# Substitutions in a minibinder against allophanate hydrolase

Target, allophanate hydrolase: MTATETALFVVGAHRQGQPLNHELTSRGARLAGTLRTTPDYRLHALATNPPKPGLVRVASGGAAIEGELWTLAEAALGSFAAALPQPMALVRVTLEDGRGVVGFTCEAVALAGAPDISSHGSWPAYLADAAR

Starting minibinder: MEELREVNKKYVKLLLEVKEFGLKAWAIVSQFAAEAYPLAEGSPRITELLNEFFDAQYYFAEDDPAVKDEKAKEEFREEIRRLADRILEEIGR

Here is the predicted structure of the unmutated complex.
Amino acid sequence: MTATETALFVVGAHRQGQPLNHELTSRGARLAGTLRTTPDYRLHALATNPPKPGLVRVASGGAAIEGELWTLAEAALGSFAAALPQPMALVRVTLEDGRGVVGFTCEAVALAGAPDISSHGSWPAYLADAAR
Amino acid sequence: MEELREVNKKYVKLLLEVKEFGLKAWAIVSQFAAEAYPLAEGSPRITELLNEFFDAQYYFAEDDPAVKDEKAKEEFREEIRRLADRILEEIGR
């Protein structure tokens, strides 16, 4: 009997090649692909320590933000969600191919004073620019 | 593996030079991970050591009131050196 599978859309440190990707792979998650949200989102650099991306849905003036879709057992998603620190949260995110999947967002309180970095298109692109 | 040795040395040096653990440090960590993990492909032990290294970087900063404590920062830099040396040692096996 196989466990029920679900998907998770990640935009930050959990992406392949990023410092916390192993938190997904250790839970048996497998990369399904790289794609963008619909153009209904903005990406912010949260003033957390460490810095974290805040992906939020907006009514207008959005961008398409790149992330990764990972598949994993529902129980694994549950344990992952239980371990998330404030101000991170999970919501339904709409992807460019029309799918609605569980993905990252942040609490509204974290957005105050958080630079809008949507023009970079992704969190790793933003960090690569900042590393220069 | 020689390329991974050079990547390890490059980024550890950069990390040890930062004065404050903030955006620049996290950008270095992200870039190190992006370059190192593909080079460790096929080497489960080195991948595990990289996981330990990056966990140490991430969770040191998380809600830690000691980020401004110079003694704690120096102890953390020594941990960075120790973990990086374990990676270099495994590469040399």
């Amino acid at each position: 009997m196989t466990a029920t599978e679900t998907a998770l859309f990640v935009v930050g440190a959990h992406r392949q090649g990023q410092p916390l990707n192993h938190e997904l792979t250790s839970r048996g998650a497998r990369l399904a692909g790289t794609l963008r949200t619909t153009p209904d989102y903005r990406l912010h650099a949260l003033a957390t320590n460490p810095p974290k991306p805040g992906l939020v849905r907006v009514a207008s003036g959005g961008a398409a933000i790149e992330g990764e879709l990972w598949t994993l057992a529902e129980a694994a998603l549950g344990s992952f969600a239980a371990a998330l620190p404030q101000p991170m949260a999970l919501v339904r995110v709409t992807l460019e191919d029309g799918r609605g999947v569980v993905g990252f967002t942040c609490e509204a309180v974290a957005l105050a004073g958080a630079p809008d970095i949507s023009s970079h298109g992704s969190w790793p692109a933003y960090l690569a620019d900042a590393a220069r | 593996m020689e390329e991974l040795r050079e990547v390890n040395k490059k980024y550890v040096k950069l990390l040890l030079e930062v004065k404050e653990f903030g955006l620049k440090a996290w950008a270095i960590v992200s870039q190190f991970a992006a370059e190192a993990y593909p080079l460790a492909e096929g080497s489960p032990r080195i991948t595990e050591l990289l996981n330990e290294f990056f966990d140490a970087q991430y969770y040191f900063a998380e809600d830690d009131p000691a980020v401004k404590d110079e003694k704690a920062k120096e102890e953390f830099r020594e941990e960075i050196r120790r973990l990086a040396d374990r990676i270099l040692e495994e590469i040399g096996r």

All structures and binding outcomes described here are inferred by computation rather than measured.

1. Tyr37Leu, in helix 2 of the starting binder, is predicted to boost binding. The tyrosine only grazes target Gln18, Pro19 and His22, whereas leucine rests against target Gly17. Binder Trp26 also gains contact with target Pro19, and binder Lys24 forms hydrogen bonds to the backbone of target Ala131 and Arg132. The smaller side chain may let the helix settle more closely. This candidate becomes the baseline.

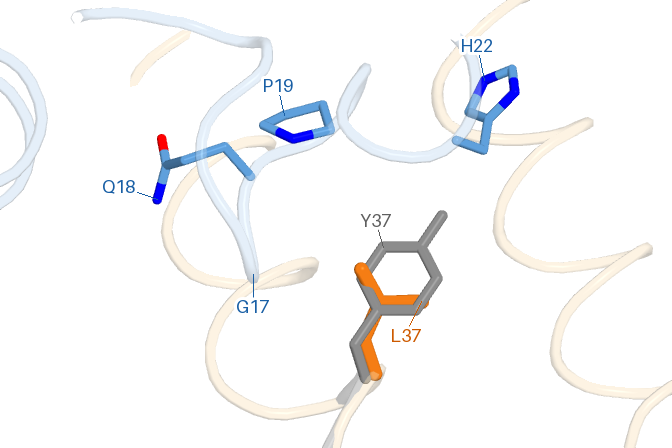
Tyr37Leu beside target Gly17, Gln18, Pro19 and His22, with the old side chain gray, the new one orange and target residues blue. Only one of the repeated predictions is pictured each time, with dashes for its possible hydrogen bonds; the text follows the consensus of the predictions, so the two can differ.

2. Ser30Ala, in helix 2, leaves predicted binding essentially unchanged. Serine hydrogen-bonds to target Gln18 and touches Leu127; alanine gives up the bond and lies against target Pro19 and Leu127. The bond from binder Lys24 to target Ala131 also disappears. New nonpolar contact may offset these polar losses, and the baseline keeps serine.

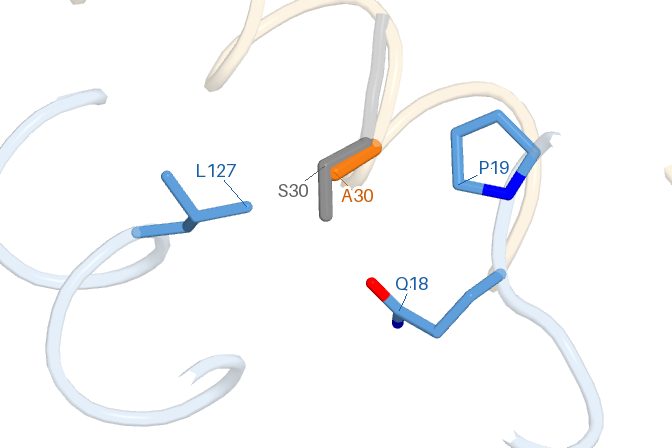
Ser30Ala with target Gln18, Pro19 and Leu127.

3. With Ala61Met in helix 3, the candidate outperforms the baseline in silico. Both residues make a backbone hydrogen bond to target Asn49 and sit against Asn49 and Pro50, so the contact partners do not explain the gain. The longer, flexible methionine may cover this target loop more fully. Met61 joins Leu37 in the baseline.

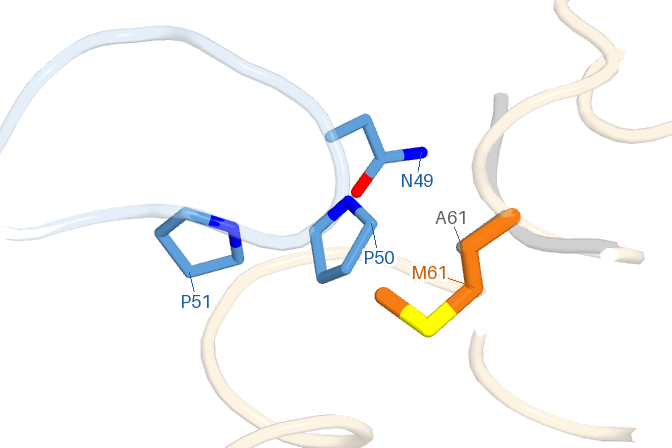
Ala61Met beside target Asn49, Pro50 and Pro51.

4. Asn51Tyr, in helix 3, ranks about level with the baseline. Asparagine contacts target His22, and the aromatic ring extends that contact to Pro19, while binder Lys24 comes to rest on target Ala131. The added contact brings no evident benefit, and the baseline is unchanged.

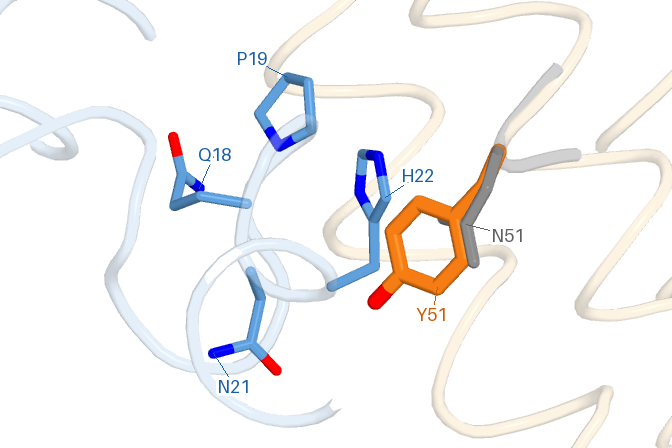
Asn51Tyr with target Gln18, Pro19, Asn21 and His22.

5. Phe54Tyr, also in helix 3, is predicted to diminish binding sharply. Either ring lies against target Pro19, and binder Ser30 even gains contact with that proline, so the contacts leave the loss unexplained. One possibility is that the added hydroxyl enters a snug nonpolar site without a hydrogen-bond partner. Phe54 is retained.

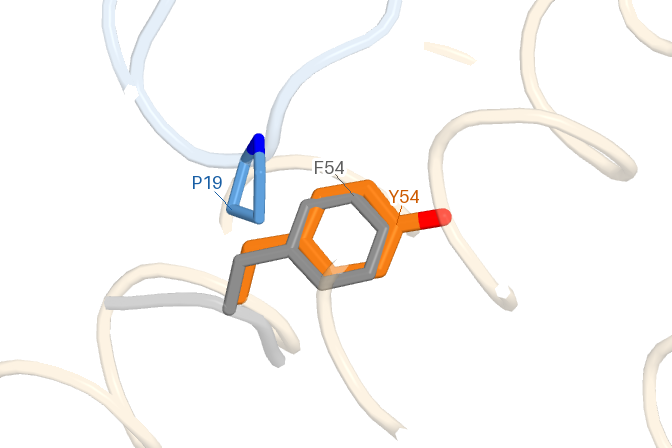
Phe54Tyr next to target Pro19.

6. Asn51Asp makes no appreciable difference in silico. Aspartate is similar in size to asparagine and preserves the contact with target His22. Together with the tyrosine result, this suggests that position 51 tolerates both added bulk and a negative charge. The baseline stands.

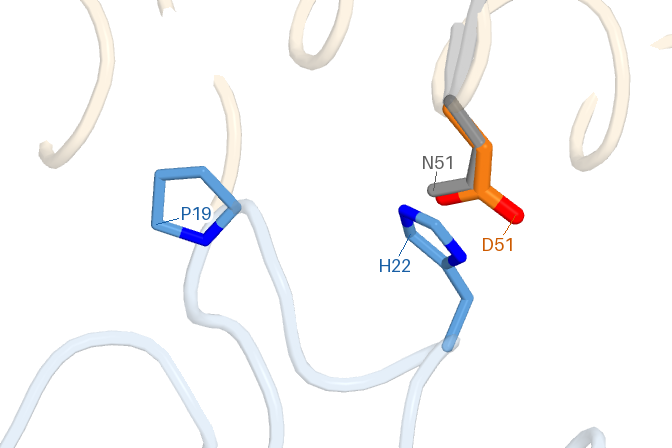
Asn51Asp with target Pro19 and His22.

7. A candidate combining Glu20Asp, Gln31Leu and Glu62Lys is predicted to bind far more weakly. Binder loop position 20 has no persistent target contact in either form. In helix 2, Leu31 keeps glutamine's contact with target Ala128 and adds Ala131. In helix 3, Glu62 brushes target Asn49, Pro50 and Pro85, while lysine brushes only Asn49. Elsewhere, binder Val29 loses target Pro19 and binder Ser30 loses target Gln18 and Leu127, although binder Lys24 and Tyr58 gain target Ala131 and Asn49, respectively. Charge reversal near target Lys52, which pairs with Glu62 in the starting design, could contribute, but this candidate cannot separate the substitutions. None is kept.

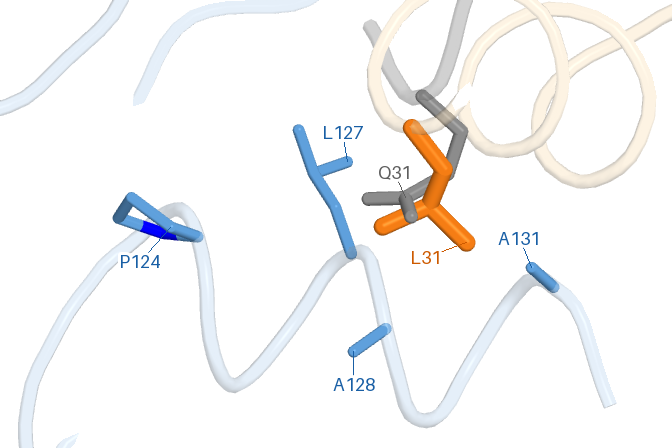
Gln31Leu with target Pro124, Leu127, Ala128 and Ala131.

8. Predicted binding holds steady with Ala34Thr in helix 2. The backbone-to-backbone hydrogen bond with target Gly17 persists, and the threonine hydroxyl adds bonds to the Gly17 backbone and to target Gln18. These may only repay the cost of stripping water from the polar groups. Alanine stays in the baseline.

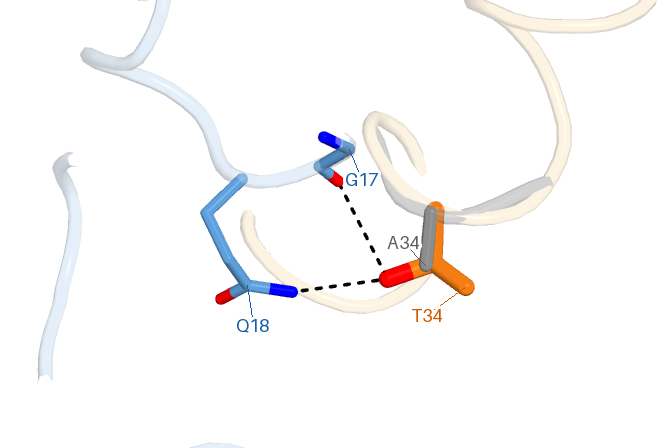
Ala34Thr beside target Gly17 and Gln18.

9. Trp26Ser, in helix 2, ranks far worse than the baseline. Tryptophan spans two target loops, lying against Pro19 in one and Pro50 and Pro51 in the other; serine scarcely reaches target Pro50, Pro51 and Leu127. Binder Tyr58 gains contact with target Ala13, binder Tyr59 a hydrogen bond to target Glu23, and binder Glu62 a salt bridge to target Lys52. These apparently cannot replace a broad aromatic surface against the proline rings, and Trp26 is retained.

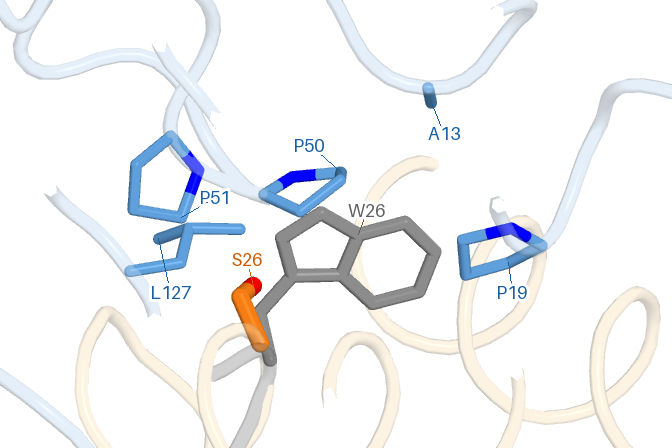
Trp26Ser among target Ala13, Pro19, Pro50, Pro51 and Leu127.

10. Together, Arg5Lys, Phe21Pro and Met61Asn underperform the baseline in silico. Position 5, in helix 1, makes no lasting target contact before or after. Binder loop residue Phe21 has a backbone hydrogen bond to target Asn49 that is lost with proline, which lacks an amide hydrogen and restricts the backbone. Binder Asn61 keeps contact with target Pro50 but loses both the bond and the packing that Met61 makes with Asn49. Release of Asn49 is a plausible cause, though no single substitution can be blamed. The baseline is unchanged.

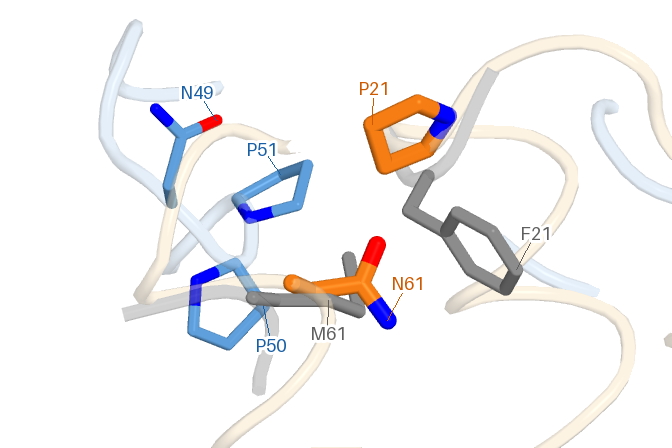
Met61Asn and Phe21Pro with target Asn49, Pro50 and Pro51.

11. Gln31Leu alone performs about as well as the baseline in silico. Leucine again extends the contact from target Ala128 to Ala131, a chemically reasonable pairing that earns no clear advantage and is not adopted. The large loss in candidate 7 therefore probably arises from its other substitutions or from the combination.

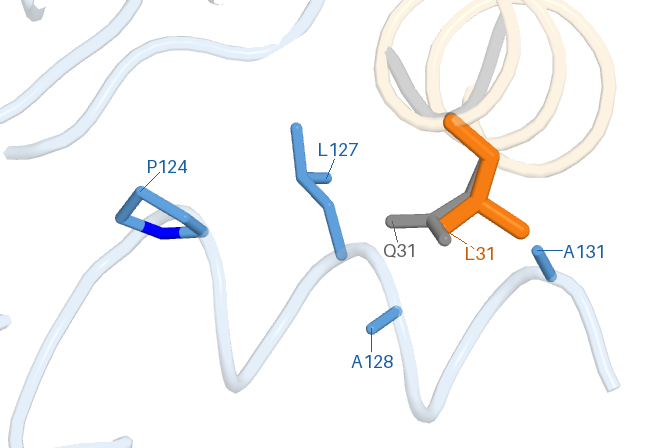
Gln31Leu beside target Pro124, Leu127, Ala128 and Ala131.

12. The Met61Arg candidate is predicted to bind more weakly. Arginine holds no stable target contact, forfeiting the backbone hydrogen bond to target Asn49 and the packing against Asn49 and Pro50. Binder Trp26 gains target Leu127 and binder Tyr59 bonds to target Glu23, without making up the difference. The charged side chain may favor solvent over the surface that methionine covers. Met61 remains.

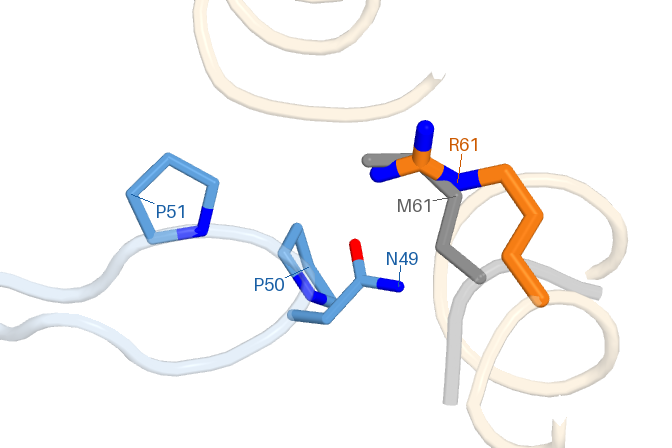
Met61Arg with target Asn49, Pro50 and Pro51.

13. Trp26Phe underperforms in silico by a wide margin. Phenylalanine still meets target Pro50 and Pro51 but no longer reaches Pro19. A hydrogen bond from binder Tyr59 to target Glu23 and contact between binder Glu62 and target Pro50 do not compensate. Read alongside the serine result, this suggests that aromatic character is insufficient and that bridging both loops takes the larger indole. Tryptophan stays.

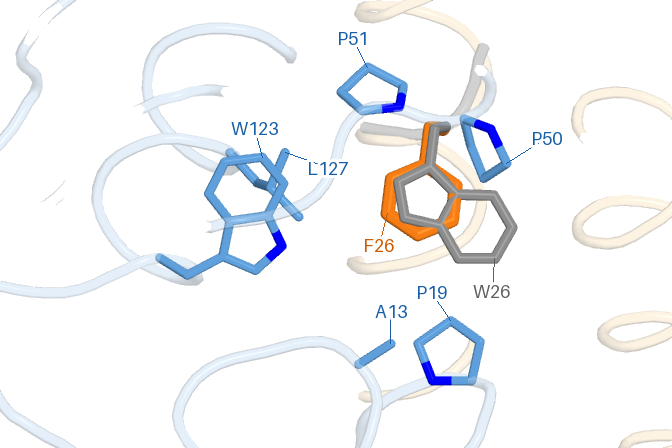
Trp26Phe among target Ala13, Pro19, Pro50, Pro51, Trp123 and Leu127.

14. Leu23Lys, in helix 2, has little effect on predicted binding. Leucine contacts target Pro51, Tyr126 and Ala130; lysine loses Ala130, keeps the others and adds a hydrogen bond to Tyr126. Its aliphatic stem probably stands in for much of the leucine surface. The substitution is not carried forward.

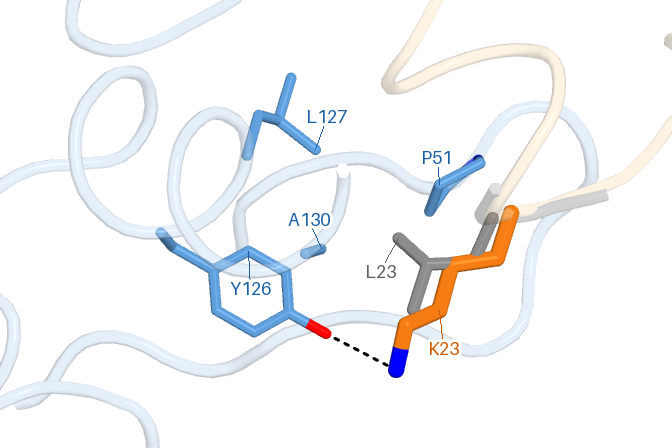
Leu23Lys with target Pro51, Tyr126, Leu127 and Ala130.

15. Ser30Glu is predicted to diminish binding. Glutamate loses serine's hydrogen bond to target Gln18 and lies against Pro19 and Leu127, while binder Gln31 parts from target Ala128. Because alanine loses the same bond without penalty, the likelier problem is a larger, charged group between nonpolar residues. Ser30 is kept.

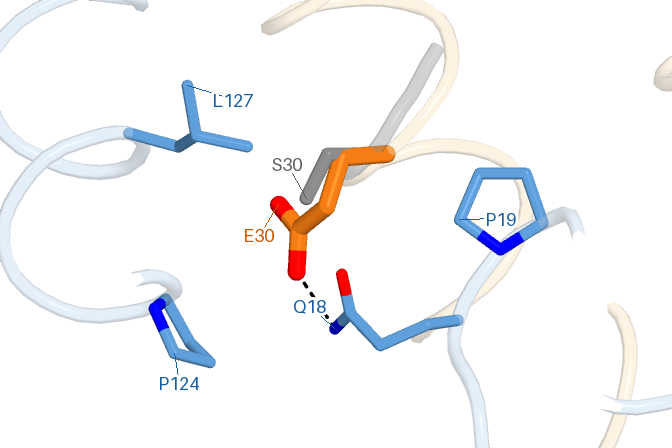
Ser30Glu beside target Gln18, Pro19, Pro124 and Leu127.

16. The combination of Asn51Tyr, Gln57Val and Ala84Gly ranks better than the baseline. Tyr51 again adds target Pro19 to the existing His22 contact. Binder positions 57, in helix 3, and 84, in helix 4, have no sustained target contact with either side chain. Since Asn51Tyr alone is neutral, the gain seems to require at least one of the other substitutions, by a route the contacts do not reveal. All three are carried forward.

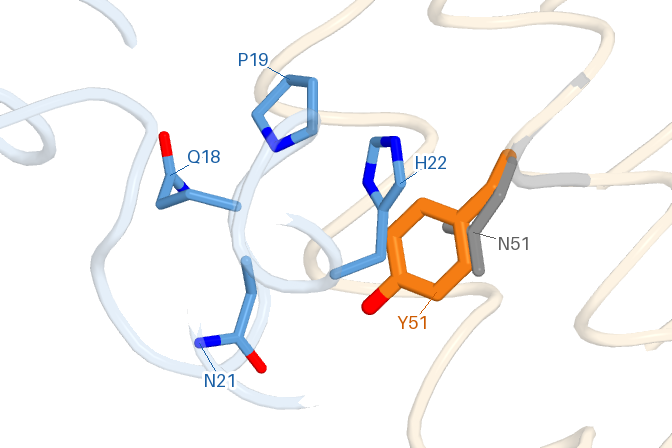
Asn51Tyr beside target Gln18, Pro19, Asn21 and His22.

Candidate 16 is the best design overall, carrying Tyr37Leu, Asn51Tyr, Gln57Val, Ala61Met and Ala84Gly. It ranks far better than the starting design, and its interface is predicted with confidence.

Final minibinder: MEELREVNKKYVKLLLEVKEFGLKAWAIVSQFAAEALPLAEGSPRITELLYEFFDAVYYFMEDDPAVKDEKAKEEFREEIRRLGDRILEEIGR

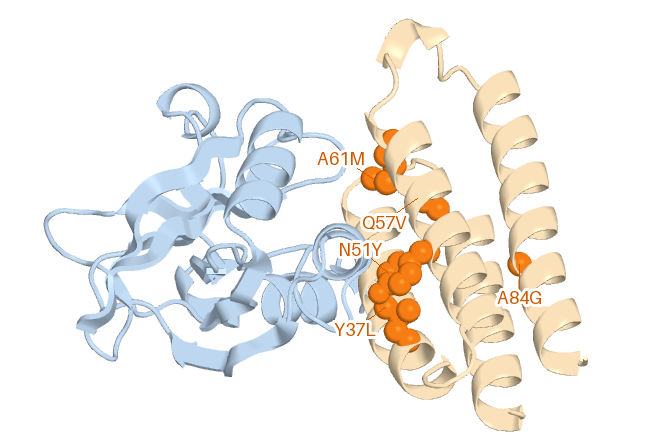
The whole final complex, with the target pale blue, the binder pale orange and side chains that differ from the start as orange spheres.

Against this target, the predictions favor a binder whose helices 2 and 3 cover target Pro19, Pro50 and Pro51 with well-fitted nonpolar side chains. The strongest preferences are for tryptophan at binder position 26, bridging the two target loops, and phenylalanine at 54, against Pro19. Leucine is favored over tyrosine at 37, beside target Gly17, and methionine over alanine or arginine at 61, beside target Asn49 and Pro50. Backbone hydrogen bonds from binder Phe21 and Met61 to target Asn49, and from binder Ala34 to target Gly17, flank this core. Binder Leu23, Ala27, Val29, Ala33 and Tyr58 supply further packing.

Binder position 30 is best kept small, as serine or alanine, whereas positions 23, 31, 34 and 51 tolerate the individual substitutions tried. The predictions disfavor shrinking Trp26, adding a hydroxyl to Phe54, and placing glutamate at 30 or arginine at 61. Proline at 21 and lysine at 62 warrant caution, though each appears only in combination. Extra hydrogen bonds do not by themselves improve predicted binding, and preserving the fit around the target's prolines appears to matter more.